Researcher: This site asks a binder to cover greasy side chains while accommodating the polar and charged groups around them. The target is an IS110-like transposase N-terminal domain-containing protein from Actinomycetes.

Target sequence: MELFCGIDWATSHHDVAVVDADGRVVARGRVDNDAAGFAQLLTLLAEVGDSAEHPIPVGIETDRGLWVGALRETGRAIYPINPLAASRYRARYALSGAKSDATDAVLLANIIRTDPDAHRRLPSTPS

Starting nanobody: EVQLLESGGGLVQPGGSLRLSCAASGFTISDHNMSWVRQAPGKGPEWVSGIFSIGGLTYYADSVKGRFTISRDNSKNTLYLQMNSLRAEDTAVYYCARDTVSDGRLGYDYRGQGTLVTVSS

Predicted structure:
Amino acid sequence: MELFCGIDWATSHHDVAVVDADGRVVARGRVDNDAAGFAQLLTLLAEVGDSAEHPIPVGIETDRGLWVGALRETGRAIYPINPLAASRYRARYALSGAKSDATDAVLLANIIRTDPDAHRRLPSTPS
Amino acid sequence: EVQLLESGGGLVQPGGSLRLSCAASGFTISDHNMSWVRQAPGKGPEWVSGIFSIGGLTYYADSVKGRFTISRDNSKNTLYLQMNSLRAEDTAVYYCARDTVSDGRLGYDYRGQGTLVTVSS
């Protein structure tokens, strides 16, 4: 099953969403902004089928920092999403008449699901 | 008021070592994810290393992995960066920062002047 993860960073916690190839939300979570929260994220991904053979790609609104460094060590594709690109996606969603009830985490997951080639993928961490 | 005071920089030859300190006041350092960020002359900021608030796991940029070690001493409310096997490319002003969200975006909360590290023969 092809899955896509979005992470919406907040001050004390992060919202996480996983969508399938059709954009259906298959998992949601909130993880604390600490090492235990990072472990909870990895557990959530594993529960929906994440593996070394099929690592779930992640969209996040930054290309650097502690969480990006930690995510790169897991050997998965990381897509930093430009805030302007995220804003354009929200605008397209609003114009379609859909309610904007989707969390930013779901929006980020859908951006990498629908437009992966439009966003820079971070290089894998050398071992 | 939140303050961060970096110290320990200086002039050092390639292959040498320095230990940077970041004394925090106005907040408890262990309640926040903390990072070291450096800025070389004429370049933008580069994230160097970070430590999670709880659990204390550490991560490093590829350019410093194996040479630098981040740590903290919660009793002194101080963050450290041990820098070994220094290279000319490590020359920069080093800042400690809280990893924060500002205006809904990820950012670094710089409060100090930084400390200059110069690696030159």

Modeller: Every structure and binding change here is computed from a model's assessment of each variant's interface, not measured. Numbering runs sequentially along each chain, without an antibody scheme.

The binder's Trp47, Phe52 and Tyr59 gather around the target helix carrying Leu66, while its CDR3 loop reaches target Trp9. Binder Asp62 and Lys65 form salt bridges with target Arg72 and Glu73, respectively. Each round is compared with the reference, the best design so far.

Researcher: Take p.Ser30Gly, p.Leu57Ala and p.Asp99Asn. Binder Ser30 has no lasting contact, Leu57 rests on target Ala35, and Asp99 grazes target Leu66. Do you estimate that these strengthen, weaken or preserve binding?

Modeller: They weaken it greatly, by this estimate, so the reference stays. No reliable pose emerges. Trimming the leucine may uncover target Ala35, but the substitutions cannot be judged separately.

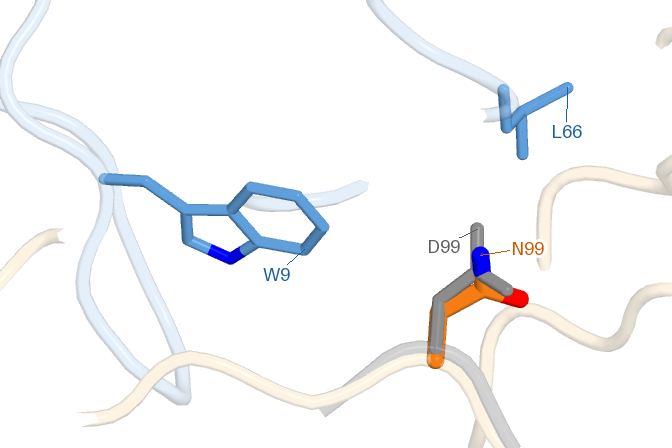
The p.Asp99Asn change is overlaid on the reference pose near target Trp9 and Leu66, with the old side chain gray, the new orange and target residues blue. Each close-up shows one of several predicted models, with close polar atoms joined by dashes; the discussion ignores those that don't recur across predictions.

Researcher: In CDR2, Phe52 lies against target Asp34, Ala35, Phe38, Leu66, Trp67 and Ala70. Binder Ile54 touches target Asp34 and shares a backbone hydrogen bond with Ala35, which binder Gly56 skims. Is p.Phe52Tyr with p.Ile54His and p.Gly56Met better, worse or the same?

Modeller: Far worse in the prediction, with no trustworthy placement. Tyrosine's hydroxyl may be costly to bury in that largely nonpolar pocket, though either companion could contribute.

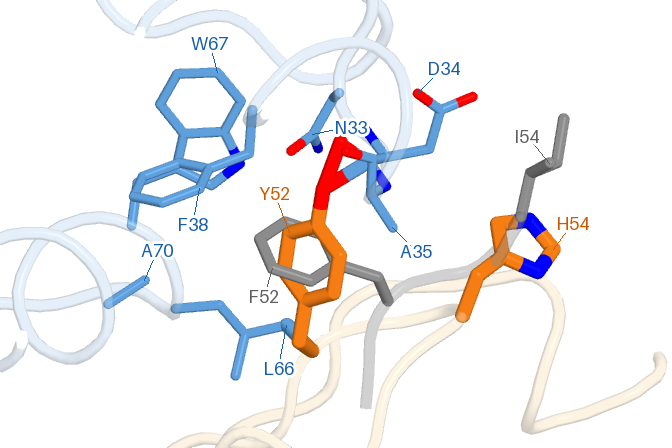
Substitutions p.Phe52Tyr and p.Ile54His appear with target residues including Ala35, Phe38, Leu66 and Trp67.

Researcher: In CDR3, Asp99 brushes target Leu66, while binder Thr100 and Gly107 lack regular partners. Are p.Asp99Asn, p.Thr100Ser and p.Gly107Asn a good or bad idea?

Modeller: A bad idea; predicted binding drops, and the pose is uncertain. Such sparse contacts explain little, although losing a charge or a flexible glycine might reshape the loop.

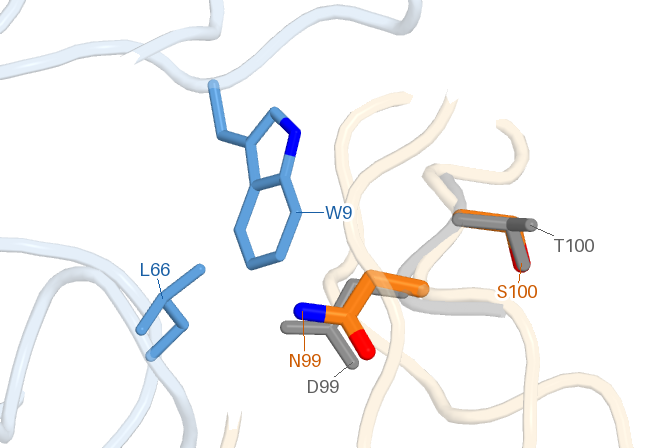
Substitutions p.Asp99Asn and p.Thr100Ser are overlaid on the reference pose near target Trp9 and Leu66.

Researcher: Further along CDR3, Arg105 leans on target Pro83, and Leu106 on target Trp9 and Thr62. What is your estimate for p.Arg105Trp with p.Leu106Ala?

Modeller: Binding weakens, by this estimate, and new contacts cannot be assigned. Alanine may be too short to cover target Trp9, or the incoming tryptophan may fit poorly.

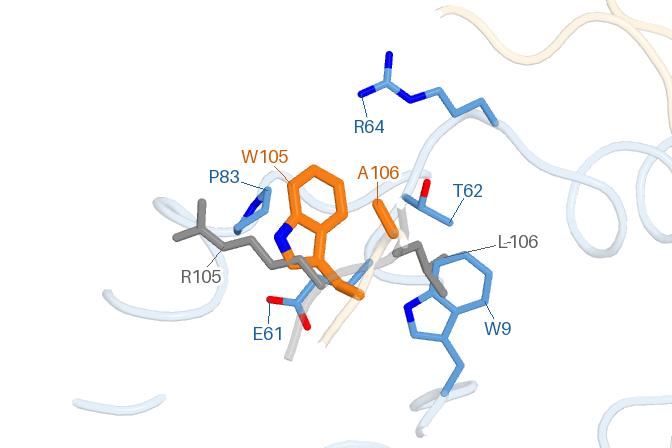
Substitutions p.Arg105Trp and p.Leu106Ala are drawn with target residues including Trp9, Thr62 and Pro83.

Researcher: How does p.Asp31Ser with p.Leu106Ile compare? Asp31 in CDR1 has no persistent partner, and Leu106 meets target Trp9 and Thr62.

Modeller: Better, as modelled, and both enter the reference. Ser31 stays clear of the target, while Ile106 keeps target Trp9 but loses Thr62. The contacts do not explain the gain; isoleucine's branching near the backbone or the removed charge might matter.

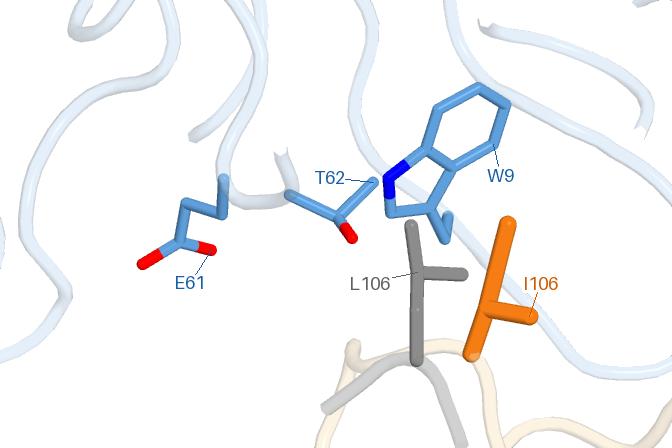
The p.Leu106Ile change is shown beside target Trp9, Glu61 and Thr62.

Researcher: Asp109 in CDR3 makes no sustained contact. Is p.Asp109Gly a good or bad idea?

Modeller: A bad idea; computed binding falls, so aspartate stays. Gly109 makes no lasting contact either. Binder Trp47 gains contact with target Gly69, and binder Asp99 hydrogen-bonds to target Leu66's backbone, but binder Val101 leaves target Thr11. Glycine may loosen the loop's base and shift its neighbours.

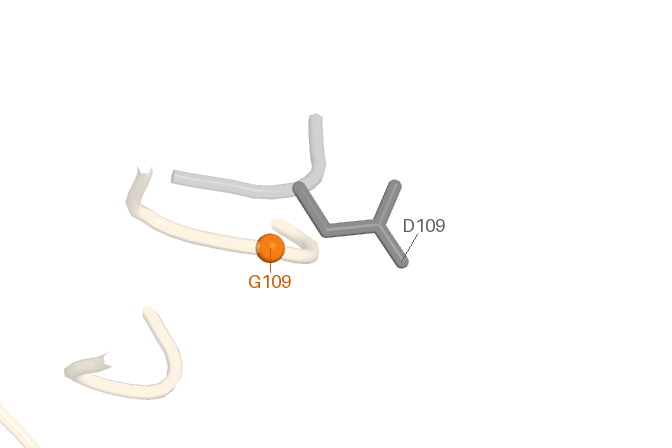
The p.Asp109Gly change is shown with no target residue near enough to draw.

Researcher: Gly55 in CDR2 just reaches target Ala35. Would p.Gly55Ala strengthen, weaken or preserve binding?

Modeller: Strengthen it, by this estimate, so it is carried forward. Ala55 still only skims target Ala35, and binder Ile54 loses both its packing against target Asp34 and its backbone bond to Ala35. Added contact is therefore an unlikely explanation. Alanine allows fewer backbone shapes than glycine and may steady this turn.

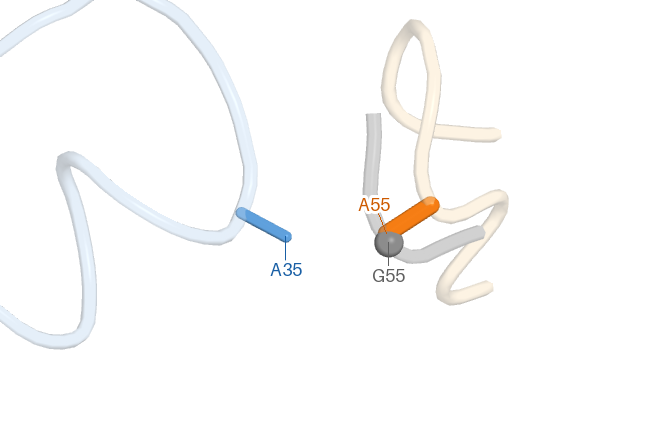
The p.Gly55Ala change appears next to target Ala35.

Researcher: Binder Ile106 sits against target Trp9. Is reverting it with p.Ile106Leu better, worse or the same?

Modeller: Worse, the prediction says, so isoleucine remains. Leucine keeps target Trp9 and regains Thr62, showing that touching more need not help. Isoleucine's shape presumably suits this particular background.

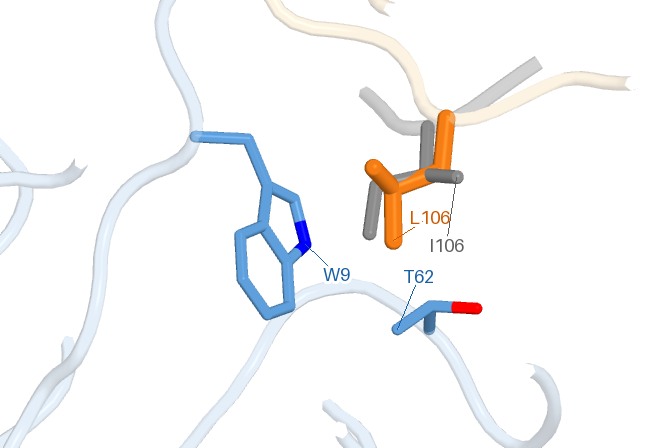
The p.Ile106Leu change is drawn with target Trp9 and Thr62.

Researcher: Binder Asn33, in CDR1, hydrogen-bonds to the side chain and backbone of the target's own Asn33 and touches target Leu66. Binder Gly50 grazes that leucine, and Val101 covers target Trp9, Ala10 and Thr11. Are p.Asn33Leu, p.Gly50Trp and p.Val101His a good or bad idea?

Modeller: A bad idea; expected binding plunges, leaving no dependable pose. Leucine's side chain cannot make those hydrogen bonds, and the incoming rings may crowd the interface. Any of these could be responsible.

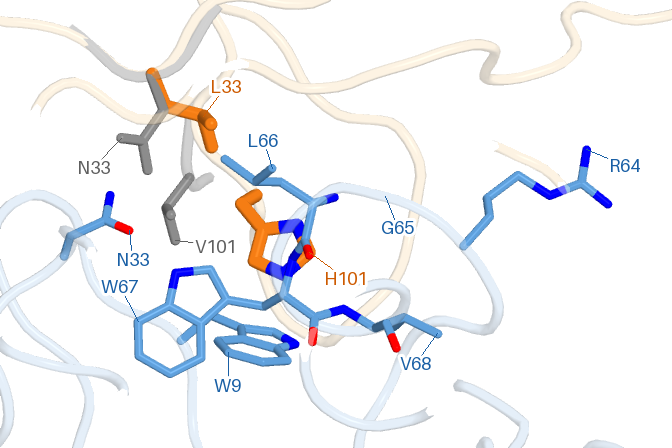
Substitutions p.Val101His and p.Asn33Leu are overlaid on the reference pose near target residues including Trp9, Asn33 and Leu66.

Researcher: What do you estimate for p.Gly50Glu, p.Phe52Asn and p.Arg105Glu? Binder Gly50 borders target Leu66, Phe52 fills the pocket around target Ala35 and Trp67, and Arg105 meets target Pro83.

Modeller: Much weaker predicted binding. The nanobody adopts another pose, with Glu50 forming a salt bridge to target Arg92 and neither Asn52 nor Glu105 holding a contact. Losing the aromatic ring while adding charge beside a greasy patch probably disfavors the original arrangement.

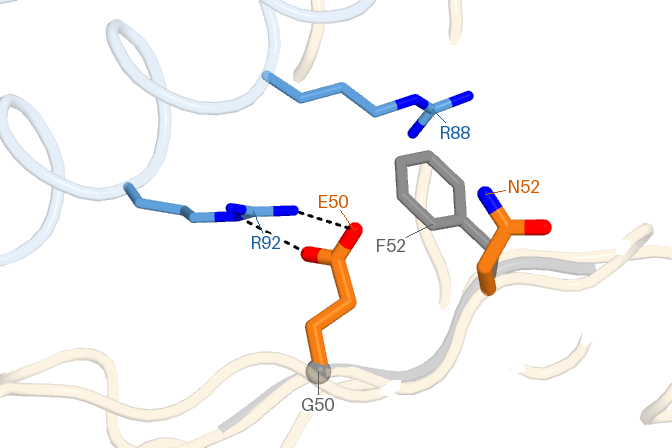
Substitutions p.Phe52Asn and p.Gly50Glu appear with target Arg88 and Arg92, the old binder overlaid on the new pose.

Researcher: Binder Val101 spans target Trp9, Ala10 and Thr11. Is p.Val101Pro alone better, worse or the same?

Modeller: Far worse, as computed. Proline keeps those partners, while binder Ile106 gains target Thr62 and binder Arg105 loses target Pro83. Proline restricts the backbone and removes its amide hydrogen, which may distort CDR3.

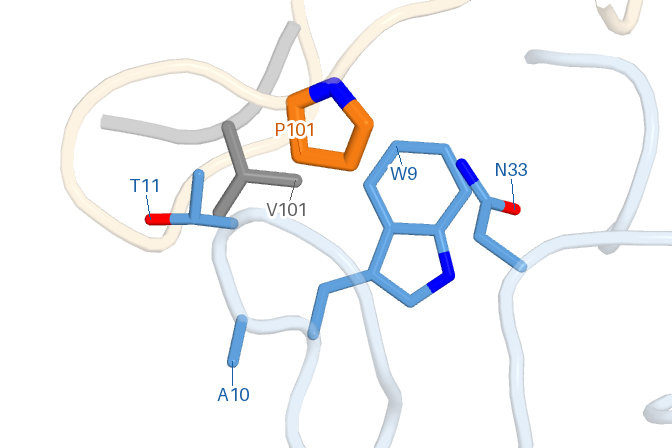
The p.Val101Pro change is shown with target Trp9, Ala10, Thr11 and Asn33.

Researcher: Gly50, at the start of CDR2, scarcely meets target Leu66. Good idea or bad: p.Gly50Tyr?

Modeller: Bad; modelled binding drops steeply, and no convincing pose remains. There is probably too little room for a large side chain, consistent with the variants carrying tryptophan or glutamate here.

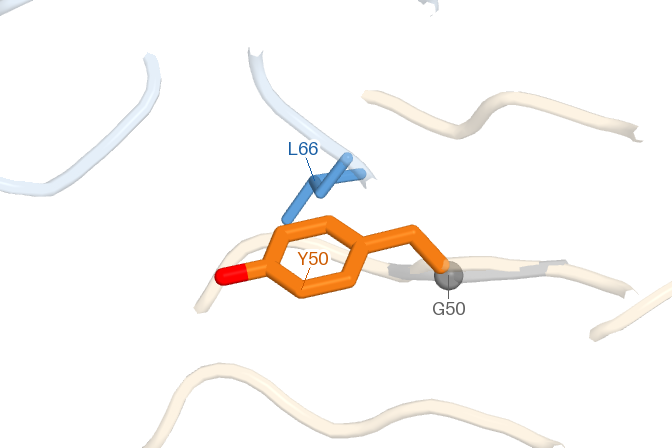
The p.Gly50Tyr change is overlaid on the reference pose beside target Leu66.

Researcher: Binder Ser30 has no steady partner, Asn33 bonds to target Asn33 and touches Leu66, and binder Ala55 skims target Ala35. Do p.Ser30Gly, p.Asn33Asp and p.Ala55Gly strengthen, weaken or preserve binding?

Modeller: They weaken it severely, by this estimate, and the placement is unresolved. Aspartate swaps a hydrogen-bond donor for a charge near target Asp34, a plausible penalty, but the set also undoes the earlier alanine gain.

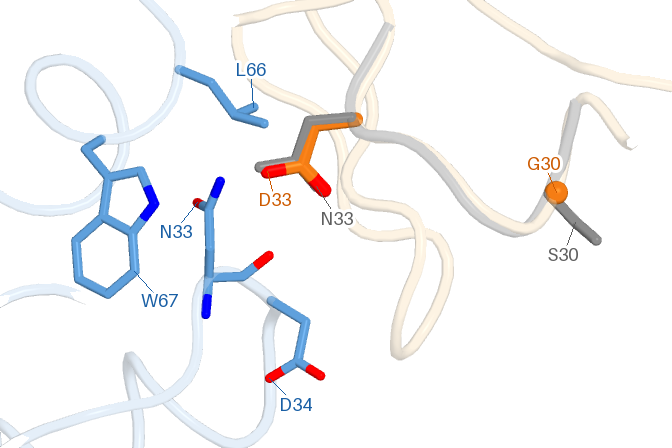
Substitutions p.Asn33Asp and p.Ser30Gly are overlaid on the reference pose with target Asn33, Asp34, Leu66 and Trp67.

Researcher: Binder Ile54 now only brushes target Asp34, Ile106 rests on target Trp9, and Tyr108 grazes target Arg64 and Gly65. How do p.Ile54Gly, p.Ile106Leu and p.Tyr108Phe compare with the reference?

Modeller: Better in the prediction, making this the new reference. Gly54 has no lasting contact, Leu106 meets target Trp9 and Thr62, and Phe108 skims target Gly65. Since leucine alone is unfavorable in the preceding reference, the gain probably involves shedding an underused side chain at 54 or the hydroxyl at 108, or the combination.

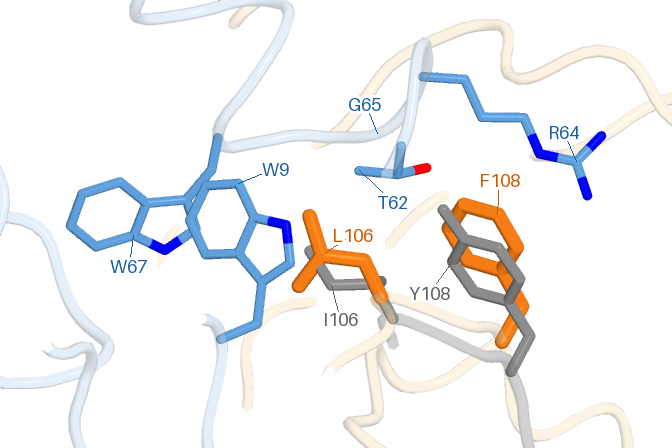
Substitutions p.Ile106Leu and p.Tyr108Phe appear with target Trp9, Thr62, Arg64, Gly65 and Trp67.

Researcher: Binder Ala55 still lightly touches target Ala35. Is p.Ala55Gly a good or bad idea here?

Modeller: Neither, really. Predicted binding holds steady, and the reference keeps alanine. Glycine loses that faint contact. Alanine's earlier advantage seems to depend on context, perhaps on having isoleucine next door.

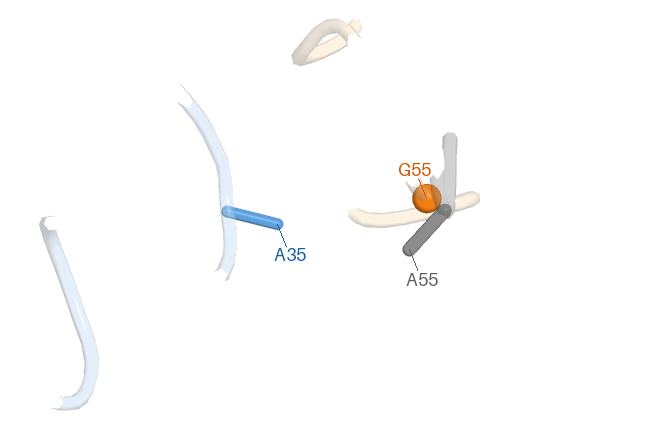
The p.Ala55Gly change is drawn beside target Ala35.

Researcher: Binder Ser53 skirts target Asn33, Asp34 and Ala35; binder Ala55 and Phe108 graze target Ala35 and Gly65, respectively. What is your estimate for p.Ser53Tyr, p.Ala55Gly and p.Phe108Tyr?

Modeller: Binding is expected to weaken. Tyr53 lies against target Asp34 and makes a backbone hydrogen bond with Ala35, while binder Gly55 and Tyr108 keep the faint contacts. Framework Pro45 loses its backbone hydrogen bond to target Arg64, so a gain at one edge may come at another's expense.

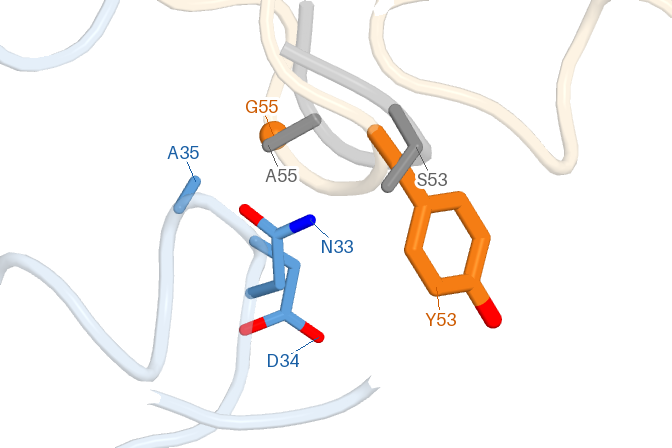
Substitutions p.Ser53Tyr and p.Ala55Gly are shown with target Asn33, Asp34 and Ala35.

Researcher: Binder Asn33 bonds to target Asn33 and contacts Leu66, while binder Leu106 covers target Trp9 and Thr62. Is p.Asn33Gln with p.Leu106Val better, worse or the same?

Modeller: Far worse, as modelled. Yet both keep their partners, and Gln33 adds packing against target Asn33 and a hydrogen bond to target Trp67. The contacts do not account for the loss. The longer amide might be strained, or valine might fill its space less well.

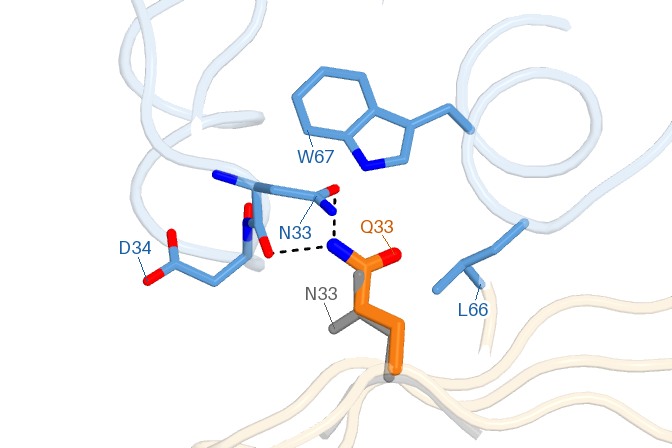
The p.Asn33Gln change appears among target Asn33, Asp34, Leu66 and Trp67.

Researcher: Binder Phe52 nestles among target Asp34, Ala35, Leu66, Trp67 and Ala70, and binder Arg105 rests on target Pro83. Are p.Phe52Tyr and p.Arg105Met a good or bad idea?

Modeller: A bad idea; predicted binding falls sharply, without a credible pose. Both variants carrying Tyr52 fare poorly, suggesting the pocket resists a hydroxyl, though neither isolates it.

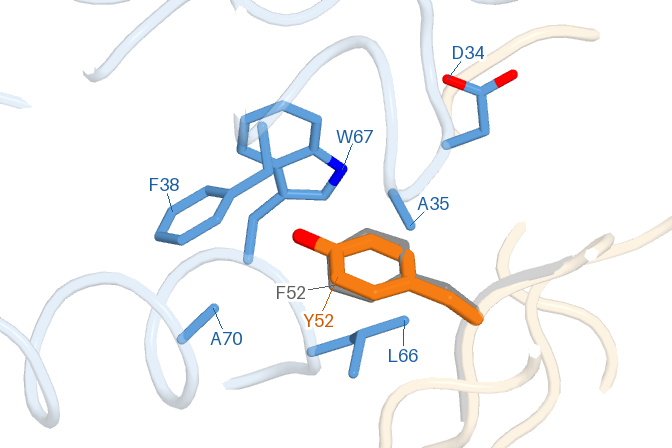
The p.Phe52Tyr change is overlaid on the reference pose among target residues including Ala35, Phe38, Leu66 and Trp67.

Researcher: Which design ranks best overall?

Modeller: The one carrying p.Asp31Ser, p.Ile54Gly, p.Gly55Ala and p.Tyr108Phe. Its predicted binding is far better than the start's, with moderate confidence in the interface.

Its sequence: EVQLLESGGGLVQPGGSLRLSCAASGFTISSHNMSWVRQAPGKGPEWVSGIFSGAGLTYYADSVKGRFTISRDNSKNTLYLQMNSLRAEDTAVYYCARDTVSDGRLGFDYRGQGTLVTVSS

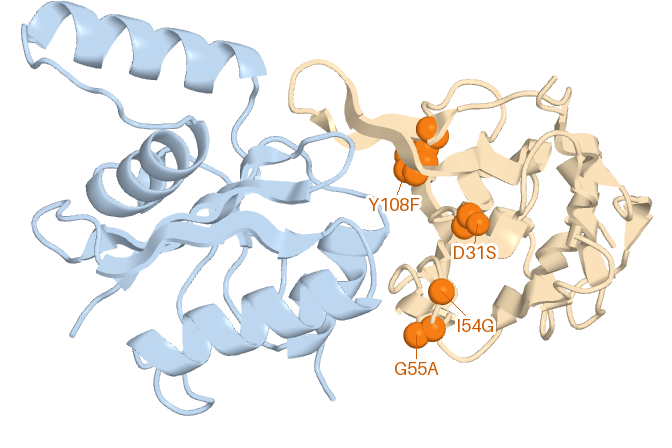
The final complex shows the target in pale blue and the binder in pale orange, with side chains differing from the start as orange spheres.

Researcher: What does this target want from a binder?

Modeller: The predictions favor aromatic cover around target Leu66 from binder Trp47, Phe52 and Tyr59, with a short, neutral amide at binder position 33 to pair with target Asn33. Over target Trp9, they favor binder Val101 and either leucine or isoleucine at 106, depending on background. The binder also retains packing from Leu57 and Arg105, Pro45's backbone bond and the salt bridges from Asp62 and Lys65, though no round isolates their value.

The predictions argue against bulk at binder position 50, proline at 101 and glycine at 109, and, less directly, against a polar group at 52 or replacing Asn33. They favor keeping the central contacts intact and making modest changes in the surrounding loops.